# Tuning a minibinder against a bacterial PC4-like protein

The starting design is a helical minibinder of 93 residues that lays its third and fourth helices against the target, a bacterial protein containing a transcriptional coactivator p15 (PC4) C-terminal domain.

Target sequence: MSYIKPKMVTSPKSSLSKIVKVHRDEGAGEWSLAELEWDNYIRLGVRWNGDSNNPIGNPQSRGISTWFILPDEIAEAVKEKLKL

Starting design: DEEEKERRKRILRKLIKLFDKYGDPNDKKVKAVEKMMKEYFSLSELEIFFRAFDDFIKYNDSDDEEDIKNFVDALILLMLIYMEIILEKKKKQ

Predicted starting complex, target first:
Amino acid sequence: MSYIKPKMVTSPKSSLSKIVKVHRDEGAGEWSLAELEWDNYIRLGVRWNGDSNNPIGNPQSRGISTWFILPDEIAEAVKEKLKL
Amino acid sequence: DEEEKERRKRILRKLIKLFDKYGDPNDKKVKAVEKMMKEYFSLSELEIFFRAFDDFIKYNDSDDEEDIKNFVDALILLMLIYMEIILEKKKKQ
């Protein structure tokens, strides 16, 4: 199945400087979780992977794949539960 | 507190309107998230989710209706992940 891999989701350049680690990617139609250098801080981001019908996935802006950054409160809960 | 209840109602109404306008009404995930918003999520949780959506809109500087639909999809994902991780539900059905 075709979808843009999380490691290739490098937009927007103004905020996203580095994909530090992809913690989760279970394939097309699933979701991904990654650790990102975002606005000079380490943040967690999530996204729906794409599939053959929508290889870009969500979120996207102007047709370009990007990340939804977890609010700090949610990110801390995610880290604790997943022992990151 | 009556003021907190009214604030929760206002935020919930905004989120439900977004999901009703942009969400797929036949999608079980959308239905599950709407139920959690109505019955389970606190004012604090709803405020966090709404702020995350509002910030995401600002960072992407988009007023295109298709982009907003895609952003609502991303917010649904955030809520589902929160439900799965915090409530210890399995991701797979």
């Amino acid at each position: 199945m075709s979808y843009i891999k999380p490691k290739m989701v490098t937009s927007p350049k103004s905020s996203l400087s580095k994909i530090v680690k992809v913690h989760r990617d279970e394939g097309a139609g699933e979701w991904s979780l990654a650790e990102l250098e975002w606005d000079n801080y380490i943040r967690l981001g999530v996204r729906w992977n794409g599939d053959s019908n929508n290889p870009i996935g969500n979120p996207q802006s102007r047709g370009i794949s990007t990340w939804f950054i977890l609010p700090d409160e949610i990110a801390e809960a995610v880290k604790e539960k997943l022992k990151l | 507190d009556e003021e907190e209840k009214e604030r929760r109602k206002r935020i919930l109404r905004k989120l439900i309107k977004l999901f009703d306008k942009y969400g797929d009404p036949n999608d079980k995930k959308v239905k599950a998230v709407e139920k959690m918003m109505k019955e389970y999520f606190s004012l604090s949780e709803l405020e966090i989710f709404f702020r995350a959506f509002d910030d995401f809109i600002k960072y992407n500087d988009s007023d295109d209706e298709e982009d907003i639909k895609n952003f609502v999809d991303a917010l649904i994902l955030l809520m589902l992940i929160y439900m799965e991780i915090i409530l210890e539900k399995k991701k797979k059905q």

Binder residues A52, F56, A74 and L78 surround target F68, while binder I48, F49 and Y82 gather around target I74. Salt bridges join binder R51 to target E73 and binder E88 to target K81. Every structure and binding outcome here comes from computation rather than experiment.

## Mutant 1: Position 48

The substitution I to R at position 48 replaces a side chain resting against target P71, E73 and I74. Carrying it, the binder is probably weaker than the starting design, which is retained. The arginine forms a salt bridge with target E73 but leaves P71, suggesting that a charge pair cannot replace the nonpolar fit.

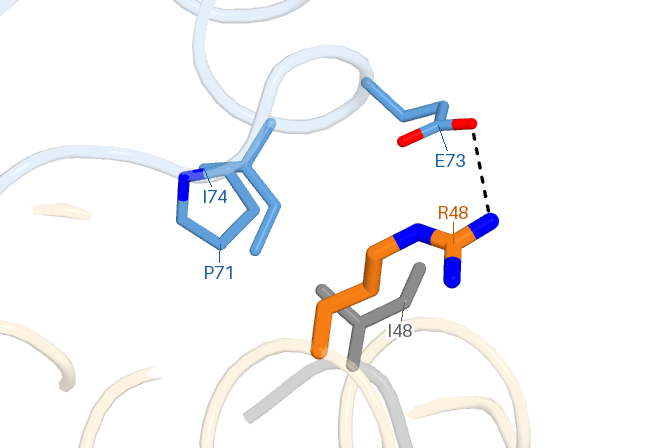
I to R at position 48, with the old side chain gray, the new one orange, and target P71, E73 and I74 blue. The close-ups each come from a single predicted structure, whose polar contacts are dashed; the discussion ignores those that don't recur across predictions.

## Mutant 2: Positions 52 and 84

This mutant combines A to N at position 52 with E to S at position 84. The alanine touches target F68 and P71, and the glutamate touches target W31. Predicted association deteriorates sharply, and both substitutions are dropped. The binder cannot be placed reliably, so no contacts explain the result. Asparagine may be too large or polar for its niche, but neither change is tested alone.

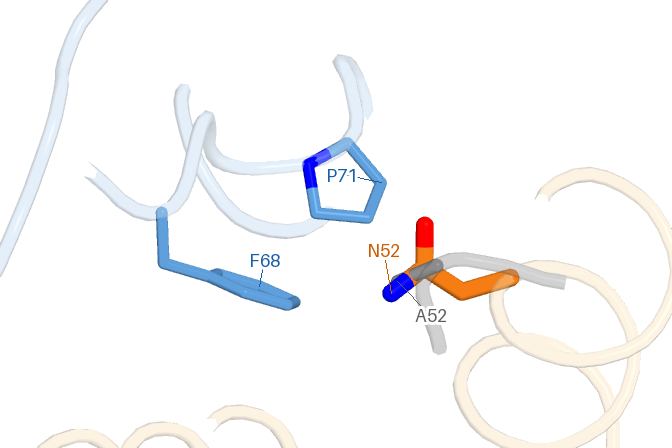
A to N at position 52, beside target F68 and P71.

## Mutant 3: Position 67

D to P at position 67 replaces a residue that hydrogen-bonds to the backbone of target R62. The substitution is predicted to be detrimental to binding and is not kept. Proline makes no lasting target contact, and the binder shifts, separating its I48, A52 and N70 from target P71, F68 and Q60, respectively. Proline's restricted backbone may disturb how helix 4 sits.

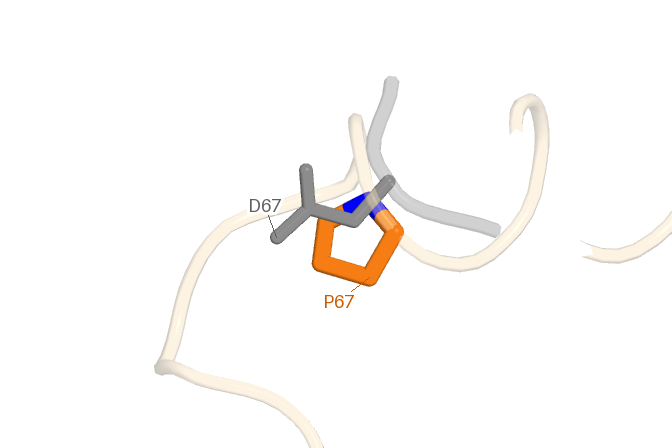
D to P at position 67, with the old binder laid onto the new pose.

## Mutant 4: Positions 56 and 88

F to V at position 56 accompanies E to D at position 88. The phenylalanine lies against target P59, T66 and F68, and the glutamate pairs with target K81. The modelled complex shows improved binding, making this the best design so far.

Valine retains only target F68, and aspartate just grazes target K81. Meanwhile, binder Y59 meets target I69, and binder D67 hydrogen-bonds to target S61. Removing the bulky ring may let its neighbours settle closer, although the credit cannot be assigned to either substitution.

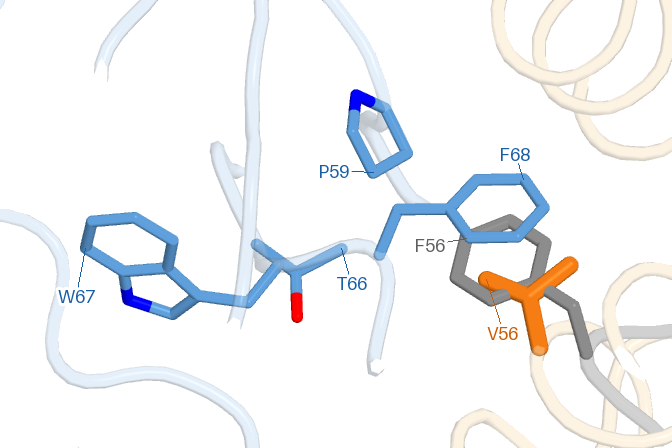
F to V at position 56, with target P59, T66, W67 and F68.

## Mutant 5: Position 70

N to S at position 70 shortens a side chain that leans on target Q60. The variant is predicted to perform far better than the best design so far and takes its place. Serine nestles against target N58 and P59 and hydrogen-bonds to the backbone of target Q60. Binder K29 now reaches target W48, while binder D73 gains a backbone hydrogen bond with W48 and touches target N58. A smaller residue probably lets helix 4 approach this loop more closely.

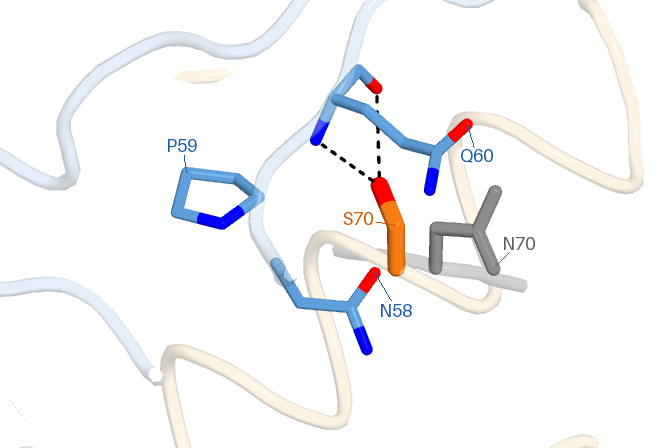
N to S at position 70, with target N58, P59 and Q60.

## Mutant 6: Position 70

S to A at position 70 removes the hydroxyl from the serine that contacts target N58, P59 and Q60. The computed classification is affinity-neutral, so serine stays. Alanine only brushes those residues, while binder F71 picks up target S61. Since the hydrogen bond appears dispensable, serine's advantage over asparagine probably lies mainly in its size.

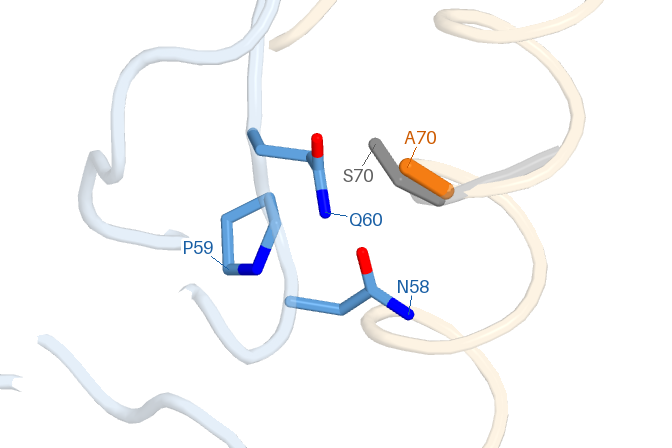
S to A at position 70, with target N58, P59 and Q60.

## Mutant 7: Position 56

V to N at position 56 puts an amide where valine touches target F68. Carrying it, the binder is predicted to be stronger and becomes the best design so far. Asparagine keeps that contact, reaches target I69 and hydrogen-bonds to its backbone. Binder F71 gains target T66 and F68, and binder K89 pairs with target E80, although binder D67 loses its hydrogen bond to target S61. The amide plausibly helps by satisfying an exposed backbone group beside the nonpolar patch.

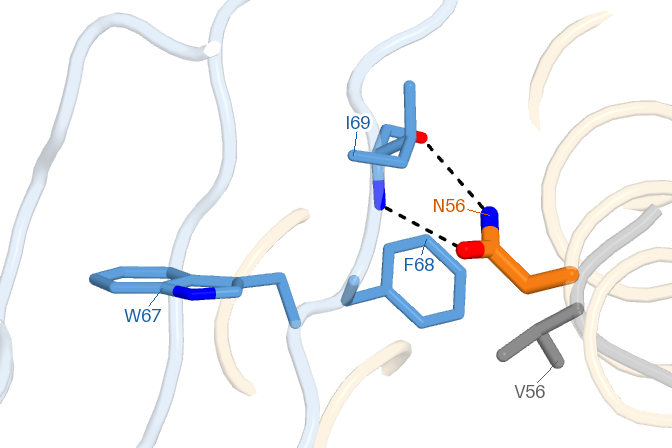
V to N at position 56, with target W67, F68 and I69.

## Mutant 8: Position 69

K to A at position 69 trims a lysine with no persistent target contact. Predicted association seems to hold, and lysine is retained. Alanine also stays clear of the target. The salt bridge between binder K89 and target E80 disappears, suggesting that it contributes little.

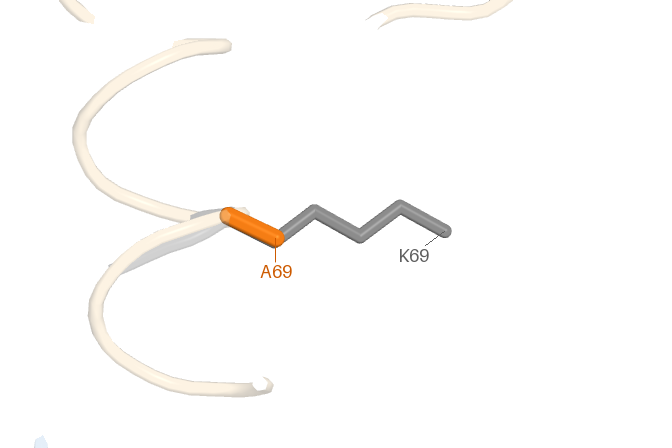
K to A at position 69 of the binder.

## Mutant 9: Position 60

N to Q at position 60 lengthens a side chain lying against target S61. The substitution is expected to be neutral for binding and is not adopted. Glutamine keeps the contact and adds a hydrogen bond to the same serine, which may merely replace a bond to water.

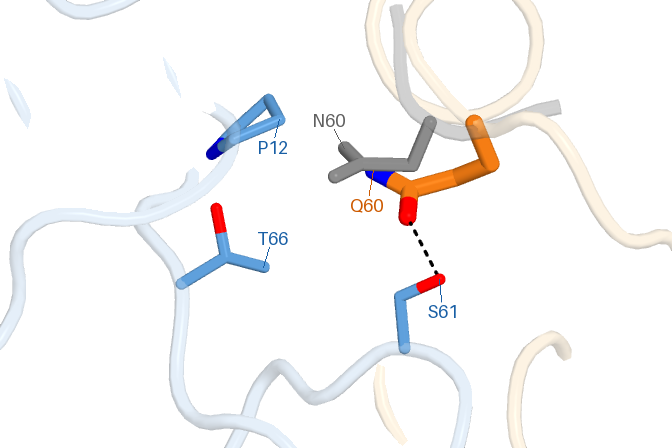
N to Q at position 60, with target P12, S61 and T66.

## Mutant 10: Positions 52 and 56

A to I at position 52 comes with N to K at position 56. The alanine sits against target F68 and P71, and the asparagine engages target F68 and I69. The modelled complex shows greatly impaired binding, and neither substitution is kept.

Isoleucine retains alanine's partners, but lysine finds no stable partner, so the backbone hydrogen bond is gone. Binder I48 also loses target I74, and binder Y59 loses target W38 and I69. Crowding at position 52, loss of the amide at 56, or both could be responsible.

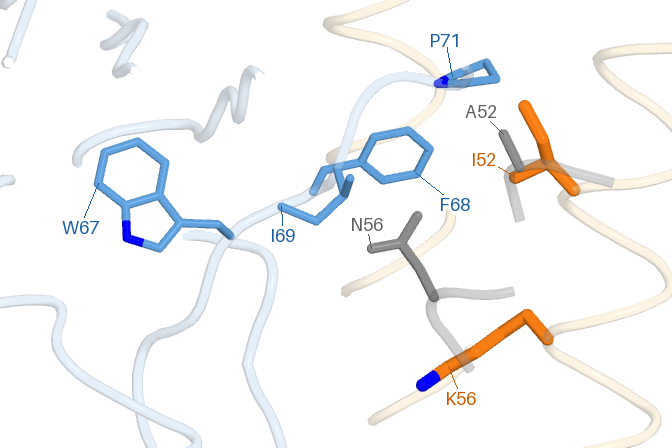
A to I at position 52 and N to K at position 56, with target W67, F68, I69 and P71.

## Mutant 11: Position 89

K to R at position 89 exchanges the positive group paired with target E80. The variant is predicted to perform on par with the best design so far, which stands. Arginine forms the same salt bridge, so either cation appears to serve, even though binder D73 no longer rests against target W48.

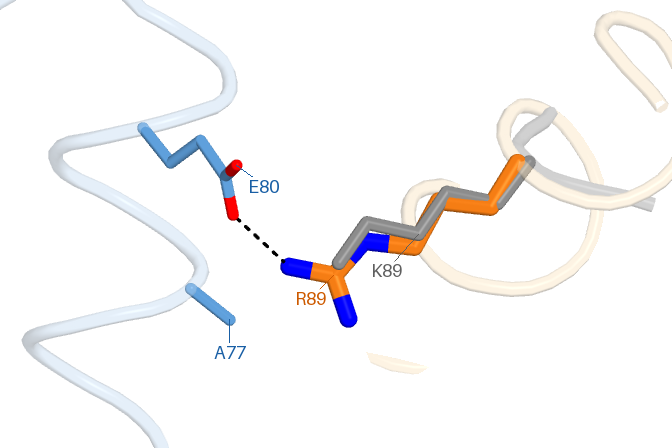
K to R at position 89, with target A77 and E80.

## Mutant 12: Positions 59 and 87

Y to K at position 59 is paired with L to E at position 87. The tyrosine touches target W38 and I69, whereas the leucine has no regular target partner. The computed classification is affinity-neutral, and neither is carried forward.

Lysine keeps target W38 and forms a salt bridge with target D39, while glutamate remains off the interface. Packing is lost between binder F71 and target T66, and between binder D73 and target W48. The gains and losses may cancel.

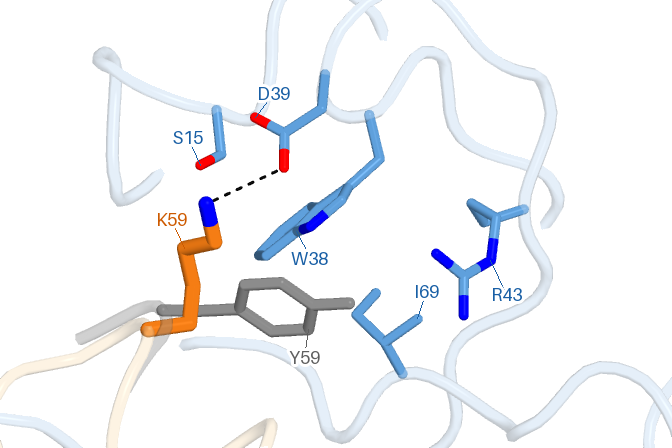
Y to K at position 59, with target residues including W38, D39 and I69.

## Mutant 13: Position 67

D to G at position 67 removes an aspartate that touches target S61 and hydrogen-bonds to the backbone of target R62. Carrying glycine, the binder is probably no different in predicted strength, so aspartate stays. Glycine only skims target Q60. Binder Y59 trades target I69 for hydrogen bonds to target W38, D39 and S61, while binder N60 and F71 lose target S61 and T66, respectively. This tolerance suggests that proline's earlier penalty reflects its geometry more than the missing aspartate.

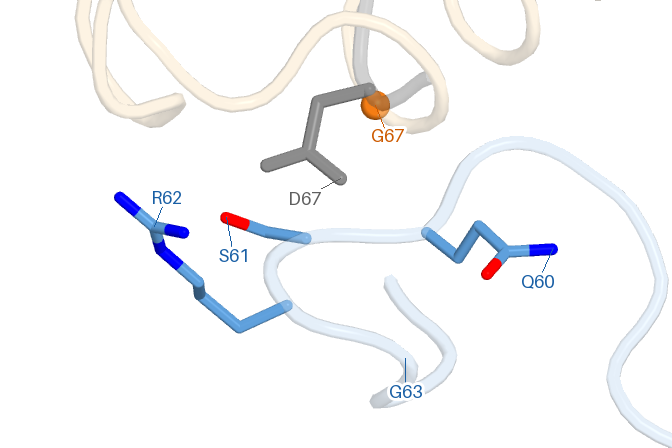
D to G at position 67, with target Q60, S61, R62 and G63.

## Mutant 14: Position 80

L to V at position 80 shortens a side chain touching target W48. Modelled association seems to hold, and leucine is retained. Valine falls short of the tryptophan. Binder I85 moves from target A77 and V78 to target W31 and L82, binder I86 takes up A77, and binder K89 loses its salt bridge. This repacking may compensate for the shorter side chain.

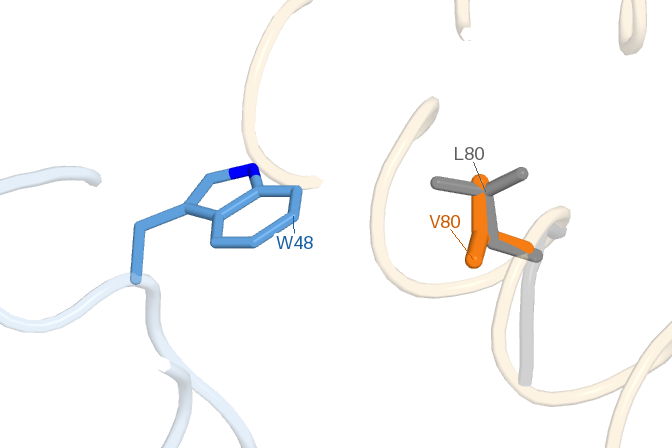
L to V at position 80, beside target W48.

## Mutant 15: Positions 48 and 75

I to M at position 48 accompanies L to F at position 75. The isoleucine contacts target P71, E73 and I74, and the leucine contacts target F68. Together they are predicted to be neutral for binding and are not adopted. Both new residues keep the same partners, while binder F53 replaces binder A52 against target F68. Preserving nonpolar character probably preserves the fit.

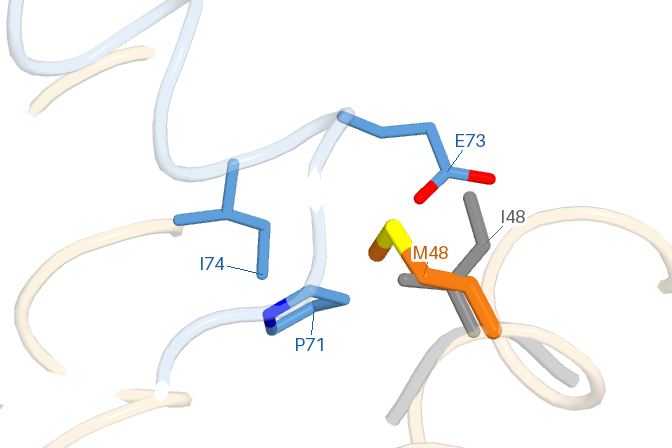
I to M at position 48, with target P71, E73 and I74.

## Mutant 16: Position 92

K to E at position 92 reverses a positive charge lying near the likewise positive target K81. The modelled complex shows essentially unchanged binding, and lysine stays. Glutamate forms no lasting contact. Any repulsion at this end of the helix is probably screened by water.

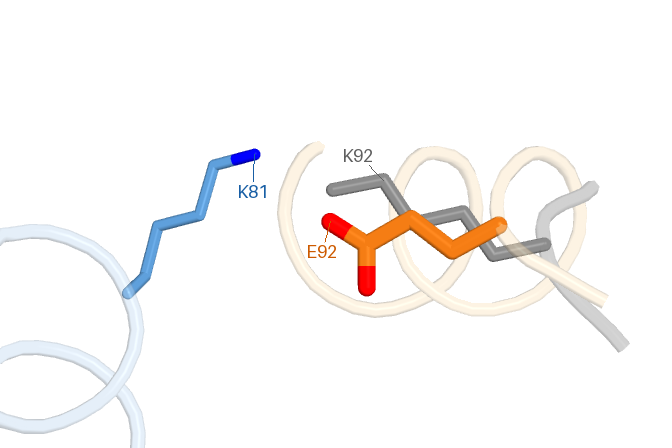
K to E at position 92, near target K81.

## The resulting design

The best design overall is mutant 7: DEEEKERRKRILRKLIKLFDKYGDPNDKKVKAVEKMMKEYFSLSELEIFFRAFDDNIKYNDSDDEEDIKSFVDALILLMLIYMEIILDKKKKQ

It carries F to N at position 56, N to S at position 70 and E to D at position 88. It is predicted to bind far better than the starting design, with a confidently modelled interface in which binder D88 pairs with target K81.

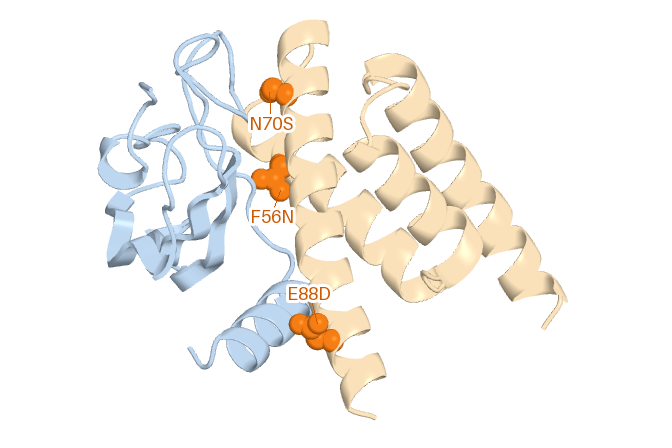
The whole final complex, with the target pale blue, the binder pale orange, and side chains that differ from the start as orange spheres.

## What this target wants from a binder

The predictions favor a broad nonpolar face. Binder A52, F71, A74, L75 and L78 surround target F68, binder I48, F49 and Y82 cover target I74, and binder L77 and I81 meet target W31 and V46.

Beside that face, they favor a small residue, serine or alanine, at binder position 70, and asparagine at 56 to bond with the backbone of target I69. Position 48 suits a nonpolar side chain such as isoleucine or methionine. An extra hydrogen bond at 60, or altered charge at 69 or 92, brings no clear predicted gain.

The predictions argue against arginine at 48 and proline at 67. Larger residues at 52, lysine at 56 and serine at 84 also warrant caution, although each appears only alongside another substitution.